Edits to a minibinder against Beggiatoa SecB

Target, the protein-export protein SecB from Beggiatoa: MADENQQVQETFQIGTIYLKDISFETSNSPDVWNAQGKLAPETEITSSISALRQDVYEVILKVNVTVKVNDNTAFIVEIQQAGVFMIQNFTQDRLNYMLNSYCLSILFPYARANIADLVTRGGFPPLTLGIMNFDAMYAQRIQQLREEAAKAATATGATA

Starting binder, 63 residues: QSSNKRIIVEYSDGDDEADERERRRLEAEREKRRKELGGGNYIYIRNHLSKKRLLEIADSFLQ

Computed backbone of the complex, before any changes:
Amino acid sequence: MADENQQVQETFQIGTIYLKDISFETSNSPDVWNAQGKLAPETEITSSISALRQDVYEVILKVNVTVKVNDNTAFIVEIQQAGVFMIQNFTQDRLNYMLNSYCLSILFPYARANIADLVTRGGFPPLTLGIMNFDAMYAQRIQQLREEAAKAATATGATA
Amino acid sequence: QSSNKRIIVEYSDGDDEADERERRRLEAEREKRRKELGGGNYIYIRNHLSKKRLLEIADSFLQ
Repeated sequence: MADENQQVQETFQIGTIYLKDISFETSNSPDVWNAQGKLAPETEITSSISALRQDVYEVILKVNVTVKVNDNTAFIVEIQQAGVFMIQNFTQDRLNYMLNSYCLSILFPYARANIADLVTRGGFPPLTLGIMNFDAMYAQRIQQLREEAAKAATATGATA
Repeated sequence: QSSNKRIIVEYSDGDDEADERERRRLEAEREKRRKELGGGNYIYIRNHLSKKRLLEIADSFLQ
């Protein structure tokens, strides 16, 4: 290797993983309790990234699940599963991948377990979140951002 | 990926005022929802740590 000025090692460490917020709420409707329809979960996943200091980030995986029976809400569970990570000496592209995909993959099993436990404590069968491909979701988000930028460039060129 | 699942990423400065603002927004949304569900059972846990405390905890485990 011809141009090595310094050997710099990529560093990735977990500082802490903690449950920042969780809520479980049920409907008070007798019709929901007696319904014979299938439980129909609807899941929304978002995230939040904060720089706490240089090379140290908080990543929050937010999962919101609304479970319905025959279009009526049976229960809602929401979680904010947080982690603090040290990520040093990564290129910007690799750092973005870690923050937007890899860290979420680390947090997700914790969120899955916490949701299943709380729903069971709430008197329902355990709700186990399915398998999630955060790499695919990240790639899709990047493509969506490219398409939005292209549309904005076209709209700016046209007098709207 | 084949479902209604989406990923929406929010970046912030990680300051305590932004965290408090989000906490208030969430509480208001949940209060409204509790009324819509007819006052059913609910359970929640909140563990909102300050930036300083988060760094103290993380530093005890980082090299």

In the starting model, the binder's first strand paired with target S47 and I49, and its second strand with target K20, I22 and F24. Its first helix formed salt bridges with target K20, D21, E25 and E78. Its second helix and tail lay across target Q13, G15, Y18, L52, R53, V84 and M86. All structures and binding effects described here were computed, not measured.

Trial 1. Changing L to S at position 54, in the binder's second helix, decreased predicted affinity. Serine still touched target Y18, but binder K51 lost its hydrogen bond to the backbone of target L52. A small polar side chain probably covered the aromatic ring less well than leucine. The starting design stayed in place.

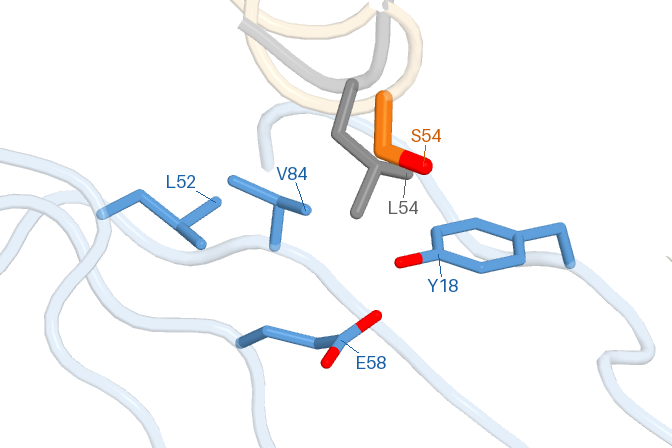
L to S at binder position 54 near target Y18, L52, E58 and V84, with the old side chain gray, the new one orange and target residues blue. Only one of the repeated predictions is pictured each time, with dashes for its possible hydrogen bonds; the discussion ignores those that don't recur across predictions.

Trial 2. Two strand edits, I to D at position 8 and N to T at position 47, together increased predicted affinity. D8 kept the backbone hydrogen bond to target S47 and gave up packing on T46, while binder I7 gained contact with target I45, T46 and F134. T47 retained asparagine's contacts with target K20, and added packing on Y18 and a hydrogen bond to the L19 backbone. This trial could not divide the credit. The pair became the best design so far.

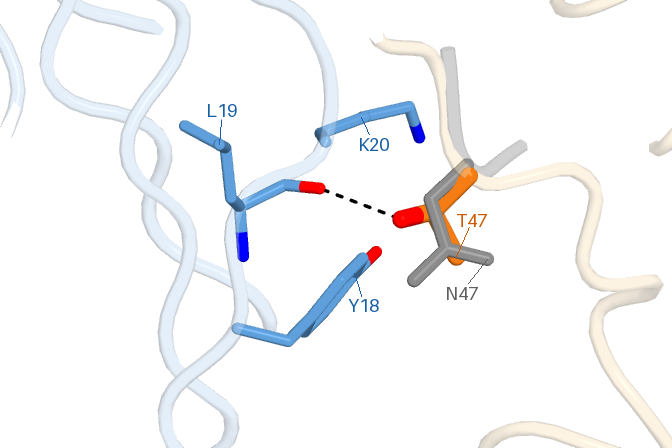
N to T at binder position 47, with target Y18, L19 and K20.

Trial 3. Predicted affinity fell with D to S at position 19, in the first helix. Aspartate had formed a salt bridge with target K20, whereas the shorter, uncharged serine made no lasting contact. Losing that charge pair was the likely cost, and D19 was kept.

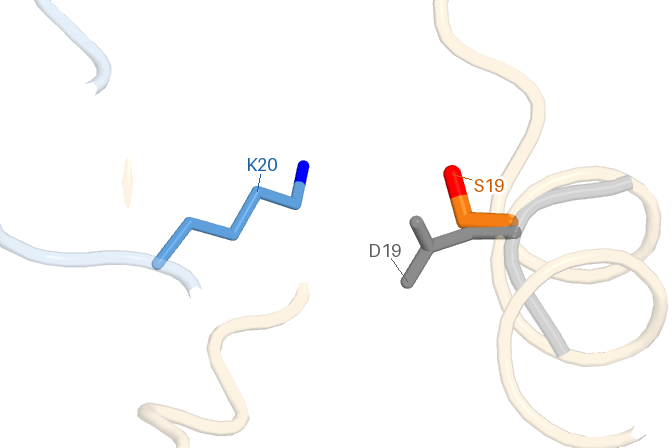
D to S at binder position 19, with target K20.

Trial 4. L to R at position 55, in the second helix, was expected to reduce affinity greatly. Leucine had rested against target L52 and R53. Arginine stayed on L52 and hydrogen-bonded to its backbone but left R53, and binder K51 shifted close to target K20, another positive residue. Added positive charge near R53 may have unsettled the helix. L55 stayed.

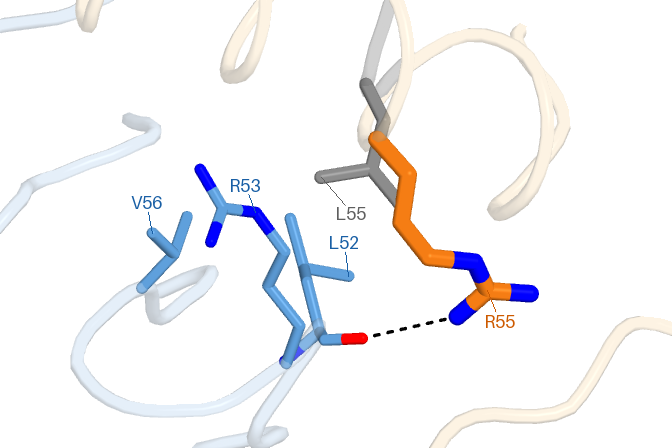
L to R at binder position 55, with target L52, R53 and V56.

Trial 5. The reversal T to N at position 47, with D8 still present, decreased predicted affinity. Asparagine held on to target K20 but lost the Y18 packing and the bond to the L19 backbone. This isolated a benefit from threonine, which favors strands and offers both a methyl for packing and a hydroxyl for hydrogen bonding. T47 was retained.

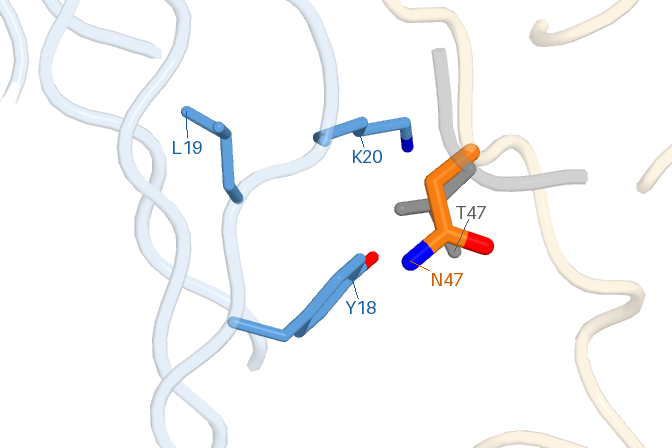
T to N at binder position 47, with target Y18, L19 and K20.

Trial 6. Combining L to I at position 54 with L to V at position 62, in the tail, caused a large drop in predicted affinity. I54 kept target Y18 but lost L52 and V84, while V62 kept target M86 but lost Q13 and G15. Both replacements branch close to the backbone and may have lacked leucine's reach. Their separate costs were unknown, and neither was carried forward.

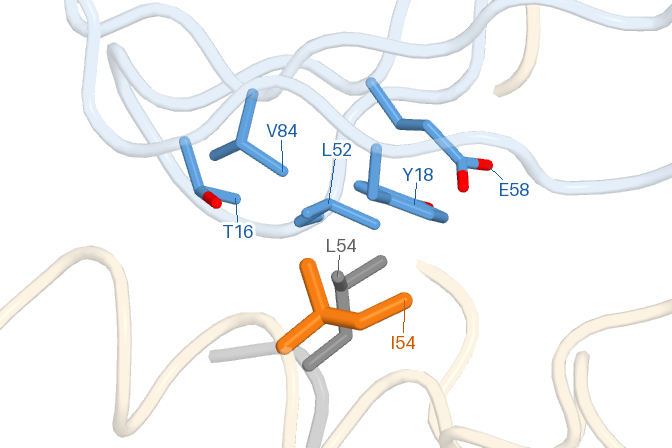
L to I at binder position 54, with target T16, Y18, L52, E58 and V84.

Trial 7. D to F at position 8 was expected to reduce affinity. The backbone bond to target S47 persisted, and the ring packed on target T46 as binder I7 lost contact with it. That exchange did not clearly explain the decrease. D8 remained.

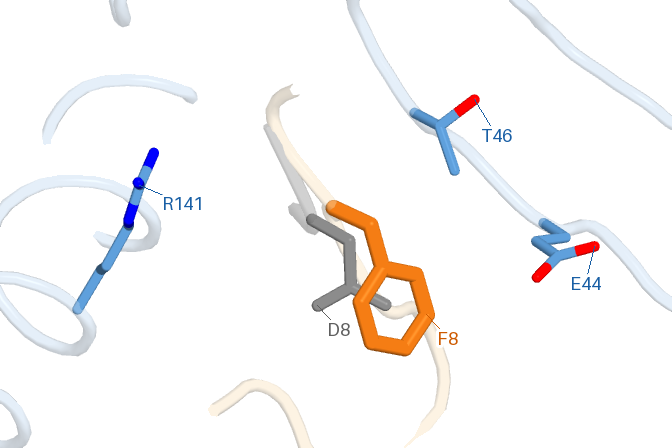
D to F at binder position 8, with target E44, T46 and R141.

Trial 8. With N to G at position 4, in the N-terminal loop, predicted affinity was essentially unchanged. Asparagine had only grazed target T43, E44, I45 and M137, and glycine just brushed T43. This side chain apparently contributed little, and the edit was not adopted.

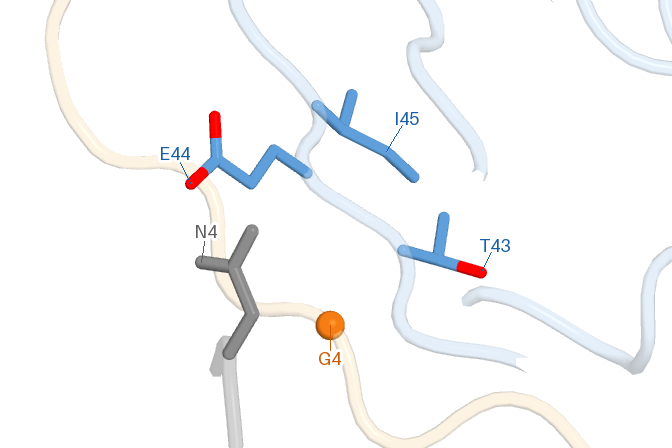
N to G at binder position 4, with target T43, E44 and I45.

Trial 9. R to K at position 6, in the same loop, left predicted affinity about level. In the best design so far, arginine lay against target Q144 and hydrogen-bonded to it. Lysine only skimmed target I45, T46 and M137, so the Q144 contact seemed dispensable. R6 was left in place.

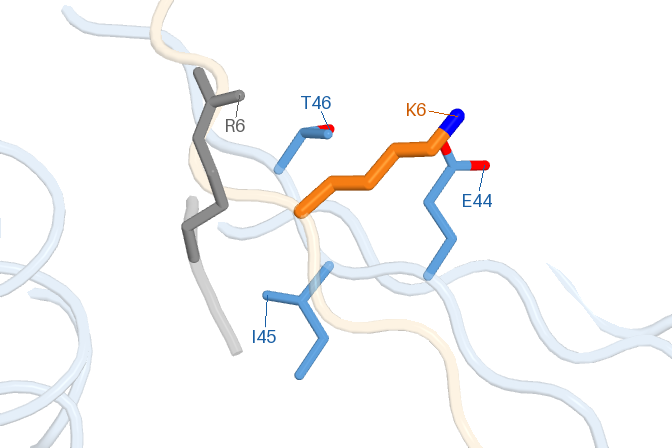
R to K at binder position 6, with the old binder overlaid on the new pose near target E44, I45 and T46.

Trial 10. Predicted affinity hardly moved with I to Y at position 43, in the second strand. Both residues hydrogen-bonded to target F24 through the backbone. Isoleucine packed against target L118 and tyrosine against F24, plausibly an even trade of nonpolar contact. I43 was kept.

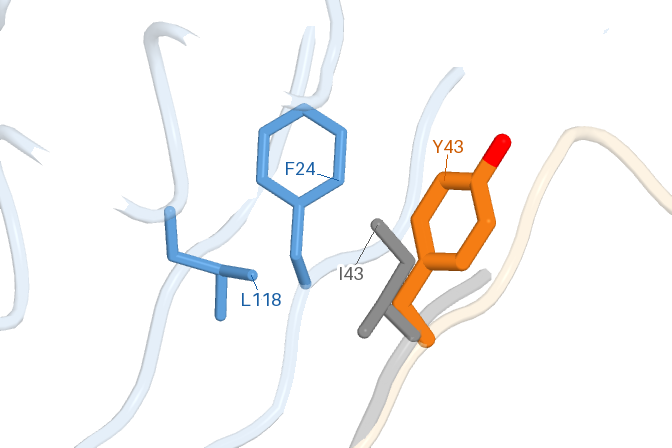
I to Y at binder position 43, with target F24 and L118.

Trial 11. R to K at position 6, joined by Y to H at position 42 in the second strand, had no appreciable effect on predicted affinity. K6 lost target Q144 and found no stable partner. H42 lay against target E25 as tyrosine had, suggesting that a smaller ring sufficed. Neither edit was kept.

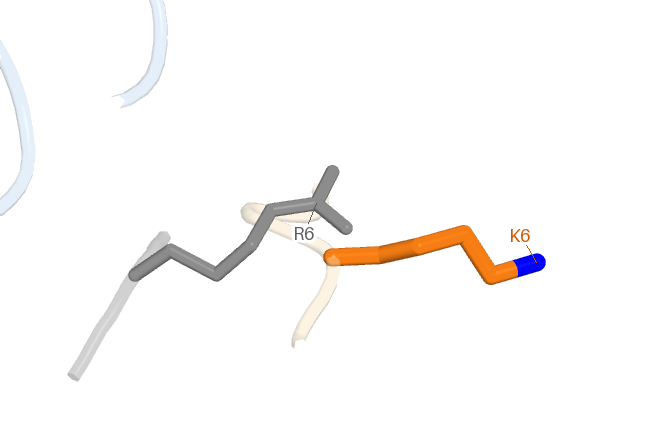
R to K at binder position 6, with the old binder overlaid on the new pose and no target residue near enough to draw.

Trial 12. A to F at position 58, in the second helix, decreased predicted affinity. The ring kept alanine's contacts with target G15 and V84 and extended to V56 and M86. However, binder L62 lost its hold on target Q13, G15 and M86. The two side chains probably competed for space, and A58 stayed.

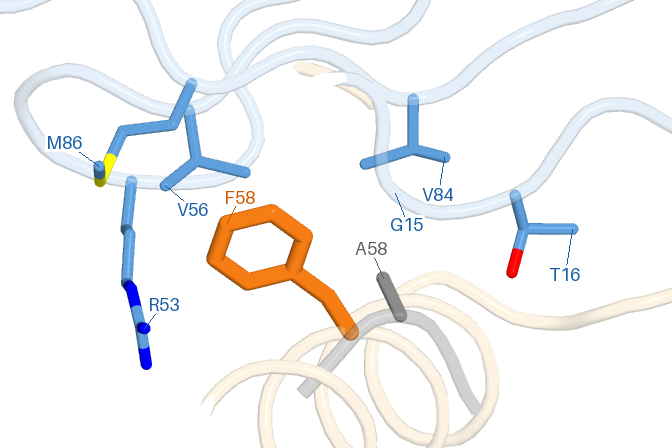
A to F at binder position 58, with target G15, V56, V84 and M86 among the residues drawn.

Trial 13. Q to V at position 63, the last residue, was expected to reduce affinity. Glutamine had lain against target Q13, with a hydrogen bond involving the backbone, whereas valine made no persistent contact. Binder A58 and L62 also left target G15, suggesting that Q63 helped hold this end down. It was retained.

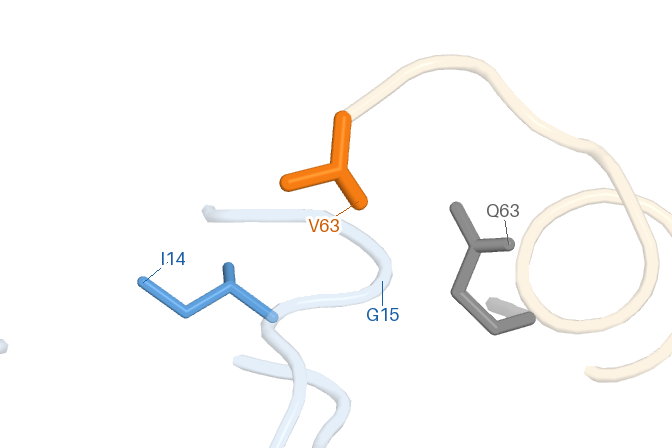
Q to V at binder position 63, with the old binder overlaid on the new pose near target I14 and G15.

Trial 14. Predicted affinity decreased when T to N at position 47 was paired with L to I at position 62. N47 kept only the backbone bond to target K20. I62, like valine earlier, reached target M86 but not Q13 or G15, and binder Q63 lost its bond to Q13. Since N47 was unfavorable alone, the effect of I62 remained uncertain. Both were dropped.

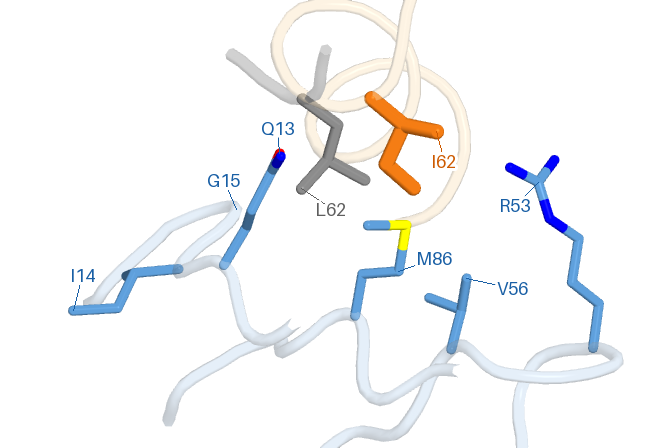
L to I at binder position 62, with target Q13, G15 and M86 among the residues drawn.

Trial 15. L to F at position 62 was expected to enhance affinity. Phenylalanine preserved leucine's contacts with target Q13, G15 and M86 and added I14, V56 and F85. The broad ring probably filled this largely nonpolar patch better, and unlike the ring at position 58 it left its neighbors' contacts intact. F62 joined D8 and T47 in the best design so far.

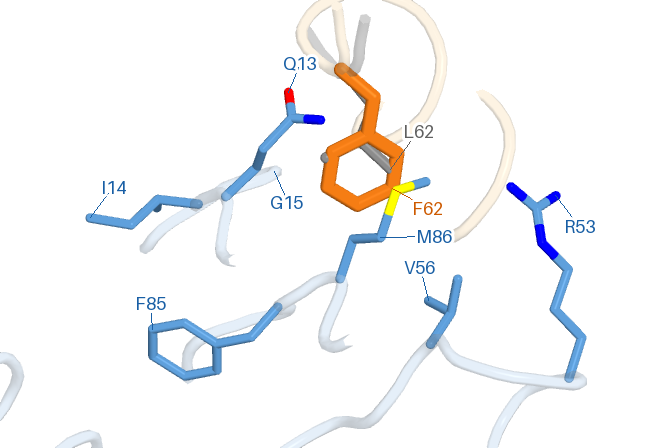
L to F at binder position 62, with target Q13, I14, G15, R53, V56, F85 and M86.

Trial 16. N to S at position 41, in the loop before the second strand, made little difference to predicted affinity. Both residues formed the same backbone-mediated hydrogen bonds with target T26, which likely explained the tolerance. N41 remained.

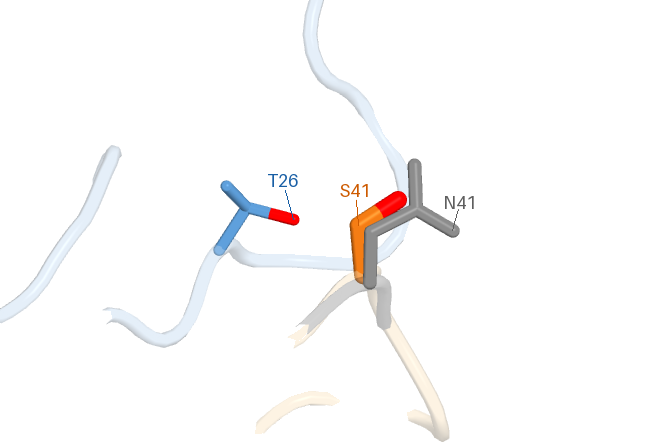
N to S at binder position 41, with target T26.

Trial 17. Predicted affinity decreased with L to K at position 49, in the loop before the second helix. Leucine had packed against target Y18, which lysine scarcely reached, and binder L54 lost target L52. A flexible, charged side chain seemed a poor substitute in this nonpolar cluster, and L49 was kept.

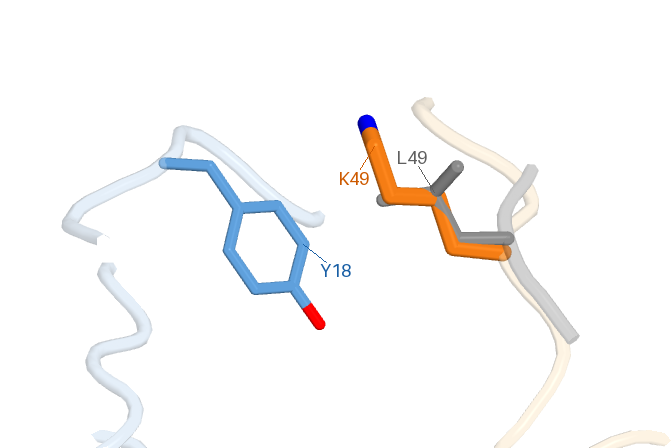
L to K at binder position 49, with target Y18.

The best design overall came from trial 15 and carried D8, T47 and F62. Its modelled interface was confident, and its predicted affinity was much higher than that of the start.

Final binder: QSSNKRIDVEYSDGDDEADERERRRLEAEREKRRKELGGGNYIYIRTHLSKKRLLEIADSFFQ

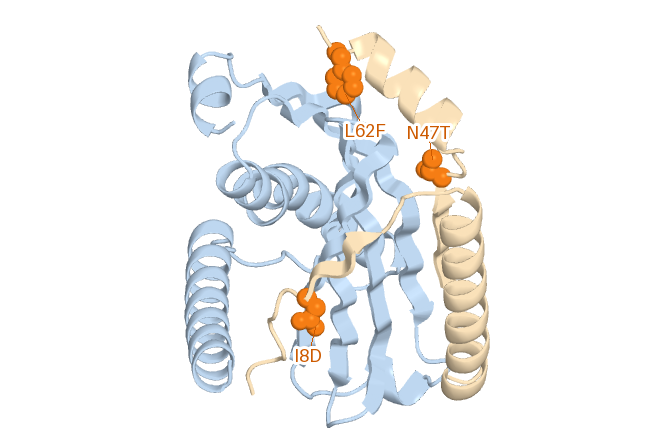
The final complex, with the target pale blue, the binder pale orange and side chains that differ from the start as orange spheres.

The predictions favored a binder that paired with both target strands and covered the surface from Y18 to M86 with well-fitted side chains. Around target Y18, that meant threonine at binder position 47 and leucines at 49 and 54. Near target G15, V84 and M86, it meant a small residue at 58, an aromatic ring at 62 and glutamine at 63 against target Q13. Leucine suited position 55 beside target L52 and R53, an acid suited position 19 opposite target K20, and aspartate was preferred to phenylalanine at 8. Binder R30 and R33 formed salt bridges with the target's acidic D21, E25 and E78 patch, but were never varied.

The modelled results argued against lysine at 49, serine at 54, arginine at 55, bulk at 58 and valine at 63. Early-branching side chains at 54 and 62 also fared poorly, though only in combined edits. Positions 4, 6, 41, 42 and 43 accepted the replacements tried with little change in predicted affinity.